# Designing an antibody Fv against a Nonomuraea excisionase

The target is an excisionase family DNA binding protein from Nonomuraea.

Target sequence: MTAPALIHSRRLYRVCEAMRLLSLSRSVIYELIRSGRLRSVTQGRTRLIPASAIDDYIALLEREAS

Starting Fv: VH: QVQLQESGPGLVKPSETLSLTCTVSGGSVNSGERPWGWIRQPPGKGLEWIGSILRKVLTNYNPSLKSRVTISVDTSKNQFSLKMNSMTAADTAVYYCARNELLPTSDDEIVEPVTFPYWGQGTLVTVSS VL: QSALTQPPSVSGAPGQRVAISCTGSSANIGDDSDVHWYQQLPRTAPKLLIYGNNKRPSGVPDRFSGSQSGTSASLVITGLQPEDEADYFCQSLDDSLGAWVFGTGTKVTVL

Predicted starting complex, target first:
């Protein structure tokens, strides 16, 4: 049986984890959230960034570069 | 498992441009949400992050080096590269390529992003006339 | 500007406990930026030892532990072994620079 892995496509990341994934500072992450370029959700007092939001942000950059 | 290997000249003249390449095996250079990075270490000194690139489009550079550095990806060769202009003796260092990764925790089946668990072997670049 | 500050060296006899401090600022460690630690054996590339302040990747012995408080972090090695003789570097993300910063490095000598 495959262990119930948290596959990247379904993962919710804490802001500090998103900083590692993207190599971006906290201030940049929050600016992306405020501008709507990076989606986030709030669970209680914790802001989380869906893996799909990271994928969508990278896809946005790829479109802008073409 | 991803493996990284640096290649390039070991000697560069002052004012010239360094060009290094990192060859990736065991994975695709253009996959995932995990940046590829360059880090250097002057002999007998500490580590300095140079910059990172994700999916050819998201670059982030150390501000102290940003005006001289370009990092790029060549997907056809499964490589990413560093160019650093205007080299001086202070740029003599071992240059490493490295990668962030999603690693499983030992007690859980959850993966976590970790910084630089994979490093190349390093290549010494000497700047000398 | 922004190397994280570490003592240049520490030493201990086999079996002893040594601690390595890593001092940052409100822009990095003090900005709730996790601290990561690397071991660099002589003539080798750095190896990730601790990530996320206190987590060990698979294969790292539990005699290595990390902690973070305020603007500082600490790596502790218990039961010091001859193979622990190496350089150790901390790392954090600095928000004012937008950059990864490393510590100045600590050489651990086993007596």

All structures and binding effects described here are computed predictions rather than measurements.

## 1. H:E112R

What happens when H:Glu112 in CDR-H3 becomes arginine? The mutant is less likely to bind, by the model, than the starting design, our first template. (H: and L: mark the antibody's heavy and light chains, each numbered sequentially; unprefixed residues are the target's.)

The glutamate lies near Glu17, a like charge, so reversing it looks sensible. Yet the mutant has no reliable pose, leaving the loss unexplained. The template stays.

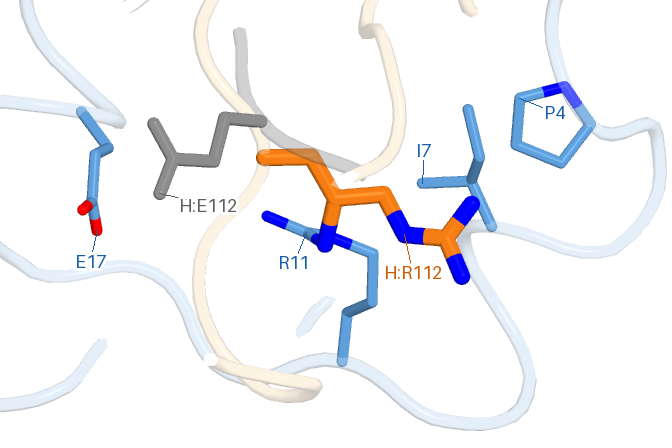
H:E112R near Arg11 and Glu17, with the old side chain gray, the new one orange and target residues blue. Here and below, any dashes link polar atoms that lie close in one sampled model; the discussion ignores those that don't recur across predictions.

## 2. H:N60E and L:G98Y

How does glutamate in CDR-H2 fare alongside tyrosine in CDR-L3? The calculation strongly disfavors the pair.

H:Asn60 hydrogen-bonds to the backbone of Ser23, while L:Gly98 only grazes Ser25. Glutamate lacks asparagine's hydrogen-bond donor, and tyrosine needs far more room than glycine. Either could matter, but the mutant cannot be placed with confidence.

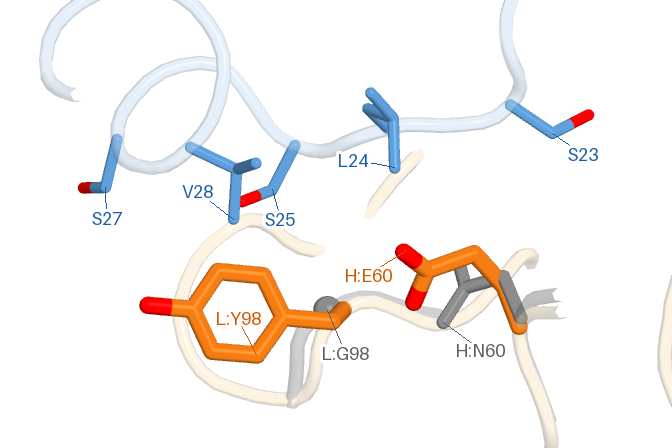
H:N60E and L:G98Y laid onto the template's pose, near Ser23, Leu24 and Ser25.

## 3. H:L103Y and H:P113V

What do tyrosine and valine do together in CDR-H3? This mutant is more likely to bind, by the model, and becomes the template.

Neither residue at H:103 makes a lasting contact. H:Pro113 rests against Tyr13, Glu17 and Leu21, with a backbone hydrogen bond to Arg20. H:Val113 rests against Glu17, Arg20 and Leu21, and its backbone bonds to Glu17, plausibly through the NH that proline lacks.

The pose also shifts: H:Arg55 moves its salt bridge from Glu62 to Asp55, and H:Asn60 now bonds to the backbone of Leu22. Neither mutation is tested alone, so the credit belongs to the pair.

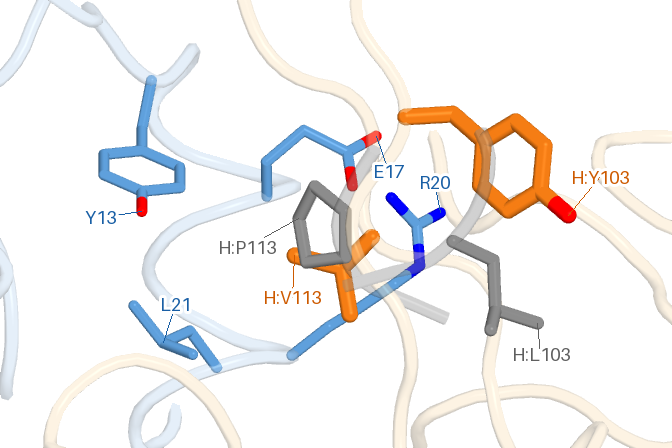
H:P113V and H:L103Y, with Tyr13, Glu17, Arg20 and Leu21.

## 4. H:V113L

Can the new valine grow by one carbon? Leucine is strongly disfavored by the calculation, so valine stays.

The contacts with Glu17, Arg20 and Leu21 give way to an uncertain pose. Proline and valine are both compact, which suggests that this spot on the target's helix has little room for a longer side chain.

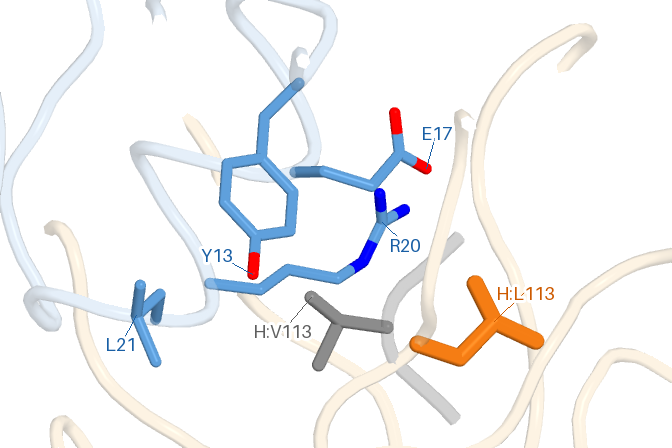
H:V113L beside Tyr13, Glu17, Arg20 and Leu21.

## 5. H:R55Y

Could tyrosine replace this CDR-H2 arginine? By the model, the mutant is much less likely to bind.

H:Arg55 pairs with Asp55 and lies against Ile58. Tyrosine could offer a packing surface but no positive charge. The lost salt bridge is a plausible cause, though the mutant yields no dependable pose to check.

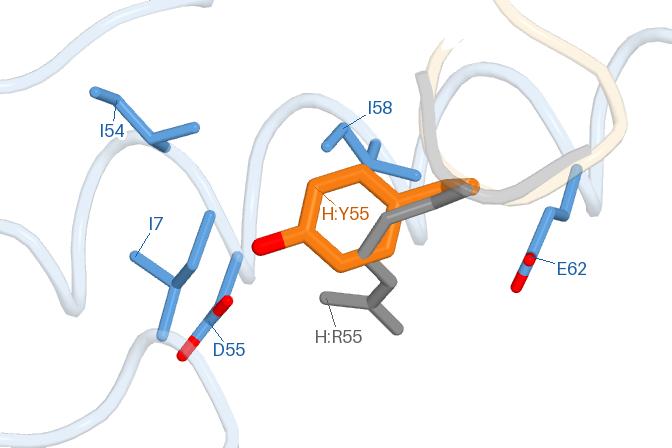
H:R55Y laid onto the template's pose, near Asp55, Ile58 and Glu62.

## 6. H:N60F

What about phenylalanine at H:60 in CDR-H2? The calculation disfavors it heavily.

Asparagine bonds to the backbone of Leu22 and touches Ser23, whereas the mutant finds no convincing pose. Neither phenylalanine nor the earlier glutamate can donate a side-chain hydrogen bond, so a small donor probably suits this exposed backbone.

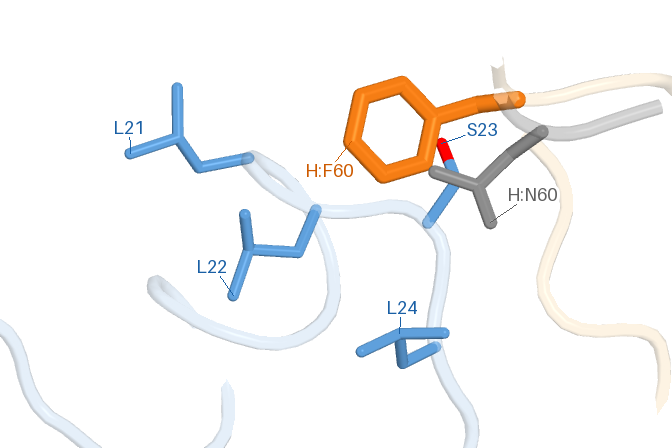
H:N60F beside Leu21, Leu22, Ser23 and Leu24.

## 7. H:S31Y

How does a tyrosine in CDR-H1 fare? Binding becomes far less likely, by the model.

H:Ser31 has no consistent contact with the target, and the mutant has no trustworthy pose, so contacts offer no explanation. A position that touches nothing is not necessarily free to change.

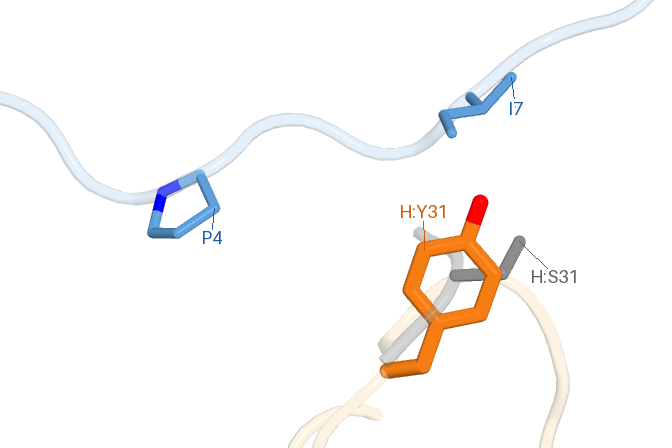
H:S31Y with Pro4 and Ile7.

## 8. H:E33H and H:V111I

What follows from histidine in CDR-H1 and isoleucine in CDR-H3? The calculation favors this mutant, which takes over as the template.

H:Glu33 forms a salt bridge with Arg11. H:His33 instead nestles among His8, Tyr13, Leu21, Ala51 and Ile54, and hydrogen-bonds to Tyr13 and Asp55. A ring with polar nitrogens seems well suited to a hydrophobic patch with a polar rim.

H:Ile111 keeps valine's packing on Arg11 and Tyr13, with a backbone bond to Glu17 in place of one to Leu12. Elsewhere, H:Leu58 reaches Tyr57 and L:Asp32 reaches Cys16. Histidine's contacts change more, but the two effects cannot be separated.

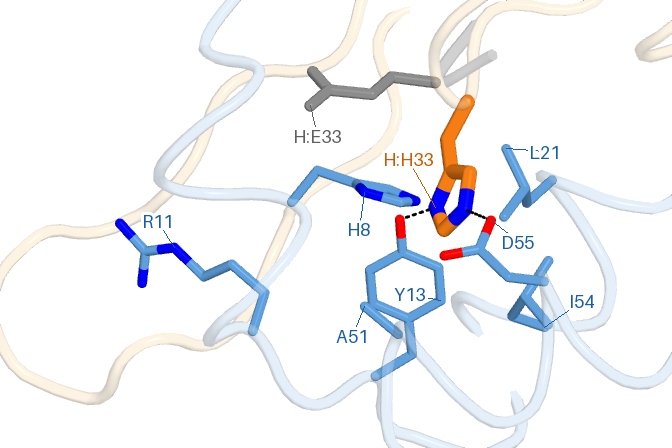
H:E33H among His8, Tyr13, Leu21, Ala51, Ile54 and Asp55.

## 9. H:Y118I

Does it matter if the tyrosine ending CDR-H3 becomes isoleucine? The mutant is less likely to bind, by the model.

Neither residue steadily touches the target. The tyrosine may support the antibody's own structure, but the interface does not show why it is preferred.

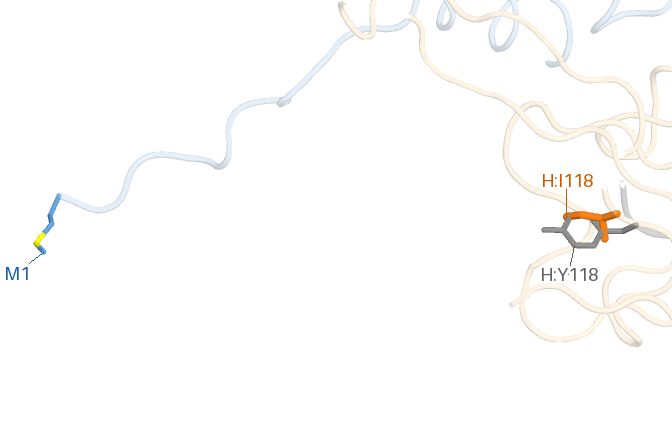
H:Y118I with Met1.

## 10. H:R34S and L:L97F

What if a CDR-H1 arginine shrinks while a CDR-L3 leucine becomes aromatic? The pair is sharply disfavored by the calculation.

H:34 has no stable contact either way, and L:Phe97 loses leucine's faint touch on Ser25. Some contacts appear elsewhere, including H:Ile110 against Leu12, but H:Asn60 loses its bond to Leu22, H:Trp49 leaves Ser23 and H:Val113 leaves Arg20. The harm may therefore be indirect, and could come from either mutation.

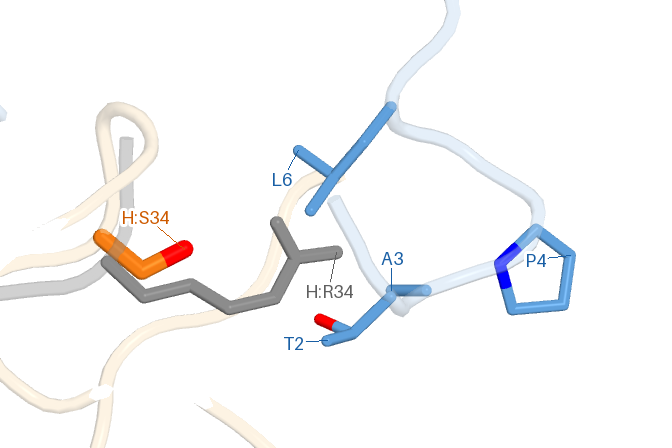
H:R34S with Thr2, Ala3, Pro4 and Leu6.

## 11. L:L93F

How does phenylalanine do at L:93 in CDR-L3? By the model, this mutant is more likely to bind, and it is the new template.

Leucine sits against Met19 and Arg20; phenylalanine keeps both and adds Ser23. The broader ring probably covers more of the surface formed by methionine and arginine's hydrocarbon stem. Here a single mutation accounts for the gain.

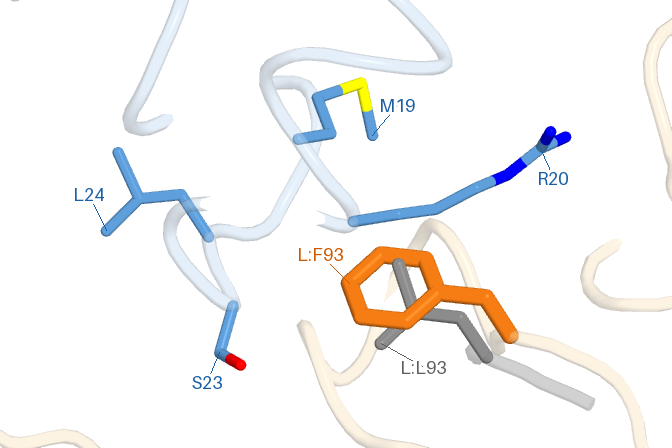
L:L93F against Met19, Arg20 and Ser23.

## 12. L:Y51K

What does lysine change in the light-chain framework? The mutant is about as likely to bind, by the model, and the template stands.

Tyrosine makes no regular contact, and lysine just brushes Thr2. The heavy chain picks up contacts with Pro4, Ala5 and Ile7, but engaging the target's N-terminal stretch apparently adds little.

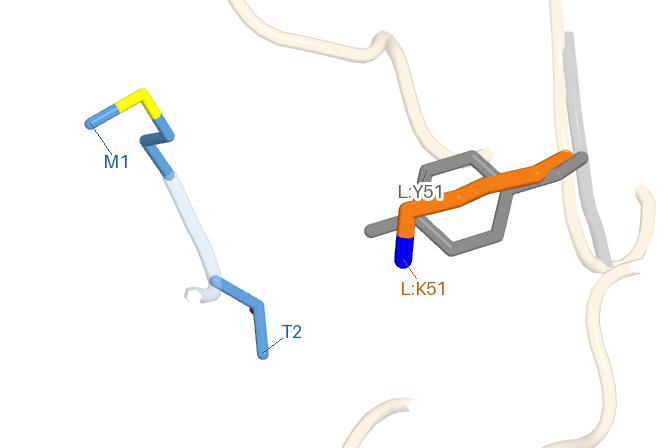
L:Y51K near Met1 and Thr2.

## 13. H:E112I

What if H:Glu112 in CDR-H3 becomes uncharged? The calculation has no real preference, so glutamate remains.

Both side chains merely skim Glu17, and the mutant loses the contact between H:Leu58 and Tyr57. Taken with the arginine mutant, this suggests that repulsion from Glu17 is not what limits the design.

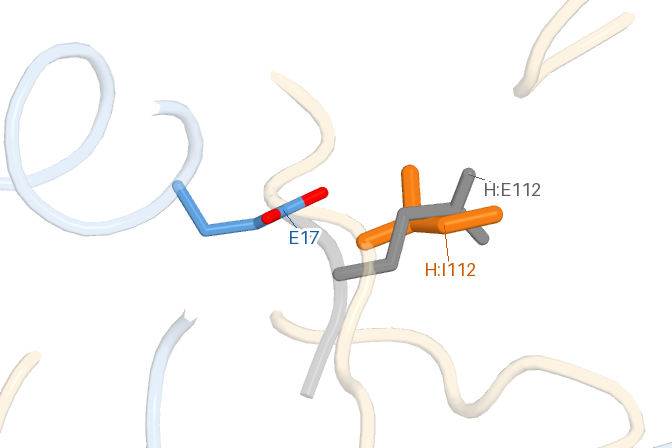
H:E112I beside Glu17.

## 14. H:P104F and H:E112I

And if that isoleucine comes with phenylalanine at H:104 in the same loop? The combination is disfavored by the calculation.

H:Phe104 reaches Arg11, where proline has no firm contact, and H:Ile112 still skims Glu17. H:Trp49 loses Ser23, and H:Leu58 again loses Tyr57. Since isoleucine alone is about neutral, adding H:P104F is the likely cause, perhaps because proline helps shape the loop.

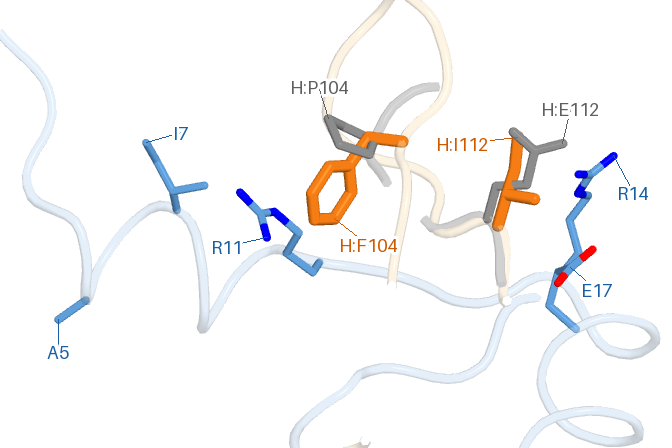
H:E112I and H:P104F, with Arg11, Arg14 and Glu17.

## 15. H:I110R and H:E112W

How do arginine and tryptophan fare in CDR-H3? They leave the mutant far less likely to bind, by the model.

H:Ile110 lightly touches Leu12, Arg14 and Leu48, whereas arginine packs against Leu12 and pairs with its backbone. H:Trp112 trades a faint contact with Glu17 for packing on Ile7 and Arg11. These added contacts do not explain the loss. Positive charge near the target's arginines may hurt, but neither mutation is isolated.

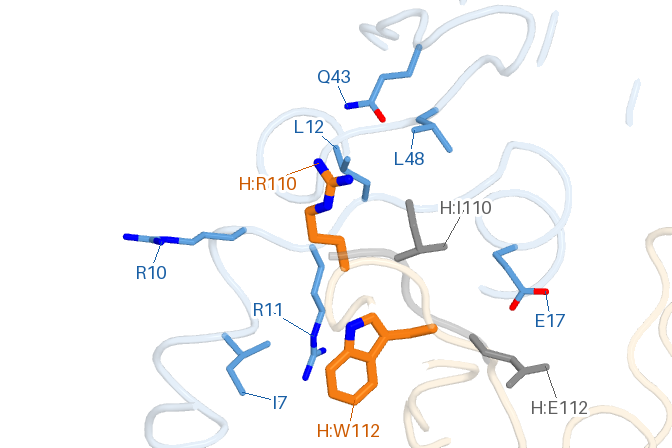
H:E112W and H:I110R, with Ile7, Arg11, Leu12, Glu17 and Leu48.

## 16. L:D95N and L:G98Y

What do asparagine and tyrosine do together in CDR-L3? The calculation comes down strongly against them, and the template is kept.

L:Asp95 packs on Met19 and holds Arg26 through both a salt bridge and a backbone hydrogen bond. Asparagine retains only a slight touch on Met19. L:Tyr98 leans on Ser25, where glycine grazes Ser23, Leu24 and Ser25. The pose shifts, adding some heavy-chain contacts but breaking the bond from H:Asn60 to Leu22.

Losing the Arg26 anchor is a plausible cause. However, both mutants carrying L:G98Y are strongly disfavored, so tyrosine is also suspect.

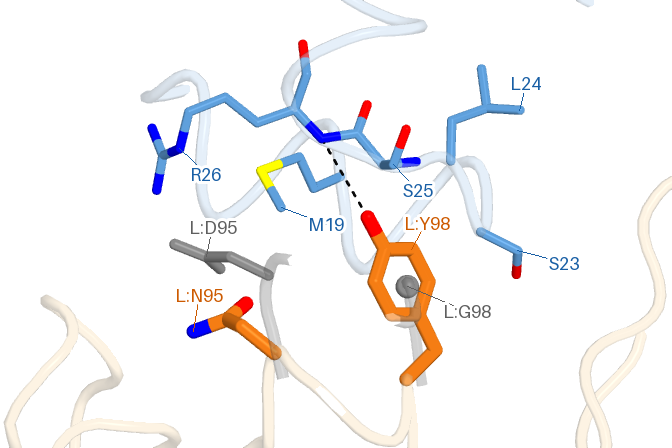
L:G98Y and L:D95N, with Met19, Ser23, Ser25 and Arg26.

## What does this target want from a binder?

The best design is mutant 11, carrying H:E33H, H:L103Y, H:V111I, H:P113V and L:L93F. Its interface is confidently predicted, and by the model it is much more likely to bind than the starting Fv.

Final Fv: VH: QVQLQESGPGLVKPSETLSLTCTVSGGSVNSGHRPWGWIRQPPGKGLEWIGSILRKVLTNYNPSLKSRVTISVDTSKNQFSLKMNSMTAADTAVYYCARNELYPTSDDEIIEVVTFPYWGQGTLVTVSS VL: QSALTQPPSVSGAPGQRVAISCTGSSANIGDDSDVHWYQQLPRTAPKLLIYGNNKRPSGVPDRFSGSQSGTSASLVITGLQPEDEADYFCQSFDDSLGAWVFGTGTKVTVL

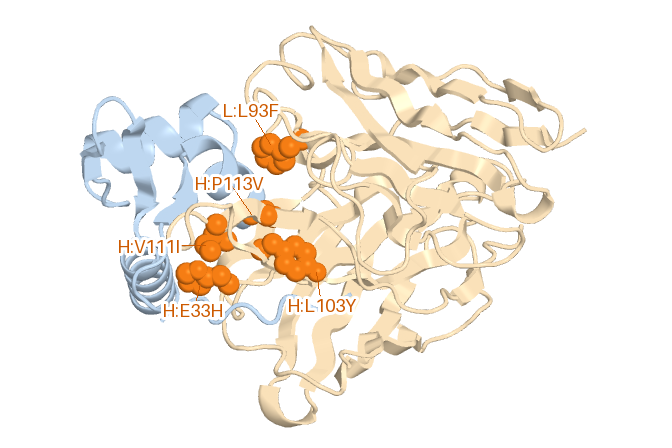
The final complex, with the target pale blue, the binder pale orange and side chains that differ from the start as orange spheres.

Around the target's helix from Cys16 to Leu22, the predictions favor closely fitted side chains: compact H:Val113 against Glu17 and Arg20, aromatic L:Phe93 over Met19 and Arg20, and the small donor H:Asn60 at the Leu22 backbone. A polar ring, H:His33, suits the patch between Tyr13 and Asp55. Hydrophobic H:Ile111 covers Arg11 and Tyr13, while H:Leu54, H:Val57 and H:Leu58 line the helix bearing Ile58 and Leu61.

The favored design also keeps three salt bridges: H:Arg55 with Asp55, L:Asp34 with Arg20, and L:Asp95 with Arg26.

The predictions argue against leucine at H:113 and aromatic rings at H:31, H:55, H:60 and probably H:104 and L:98. They also discourage arginine at H:112 and isoleucine at H:118. Extra contacts at the margins earn no predicted gain here, so preserving the central packing and polar anchors comes first.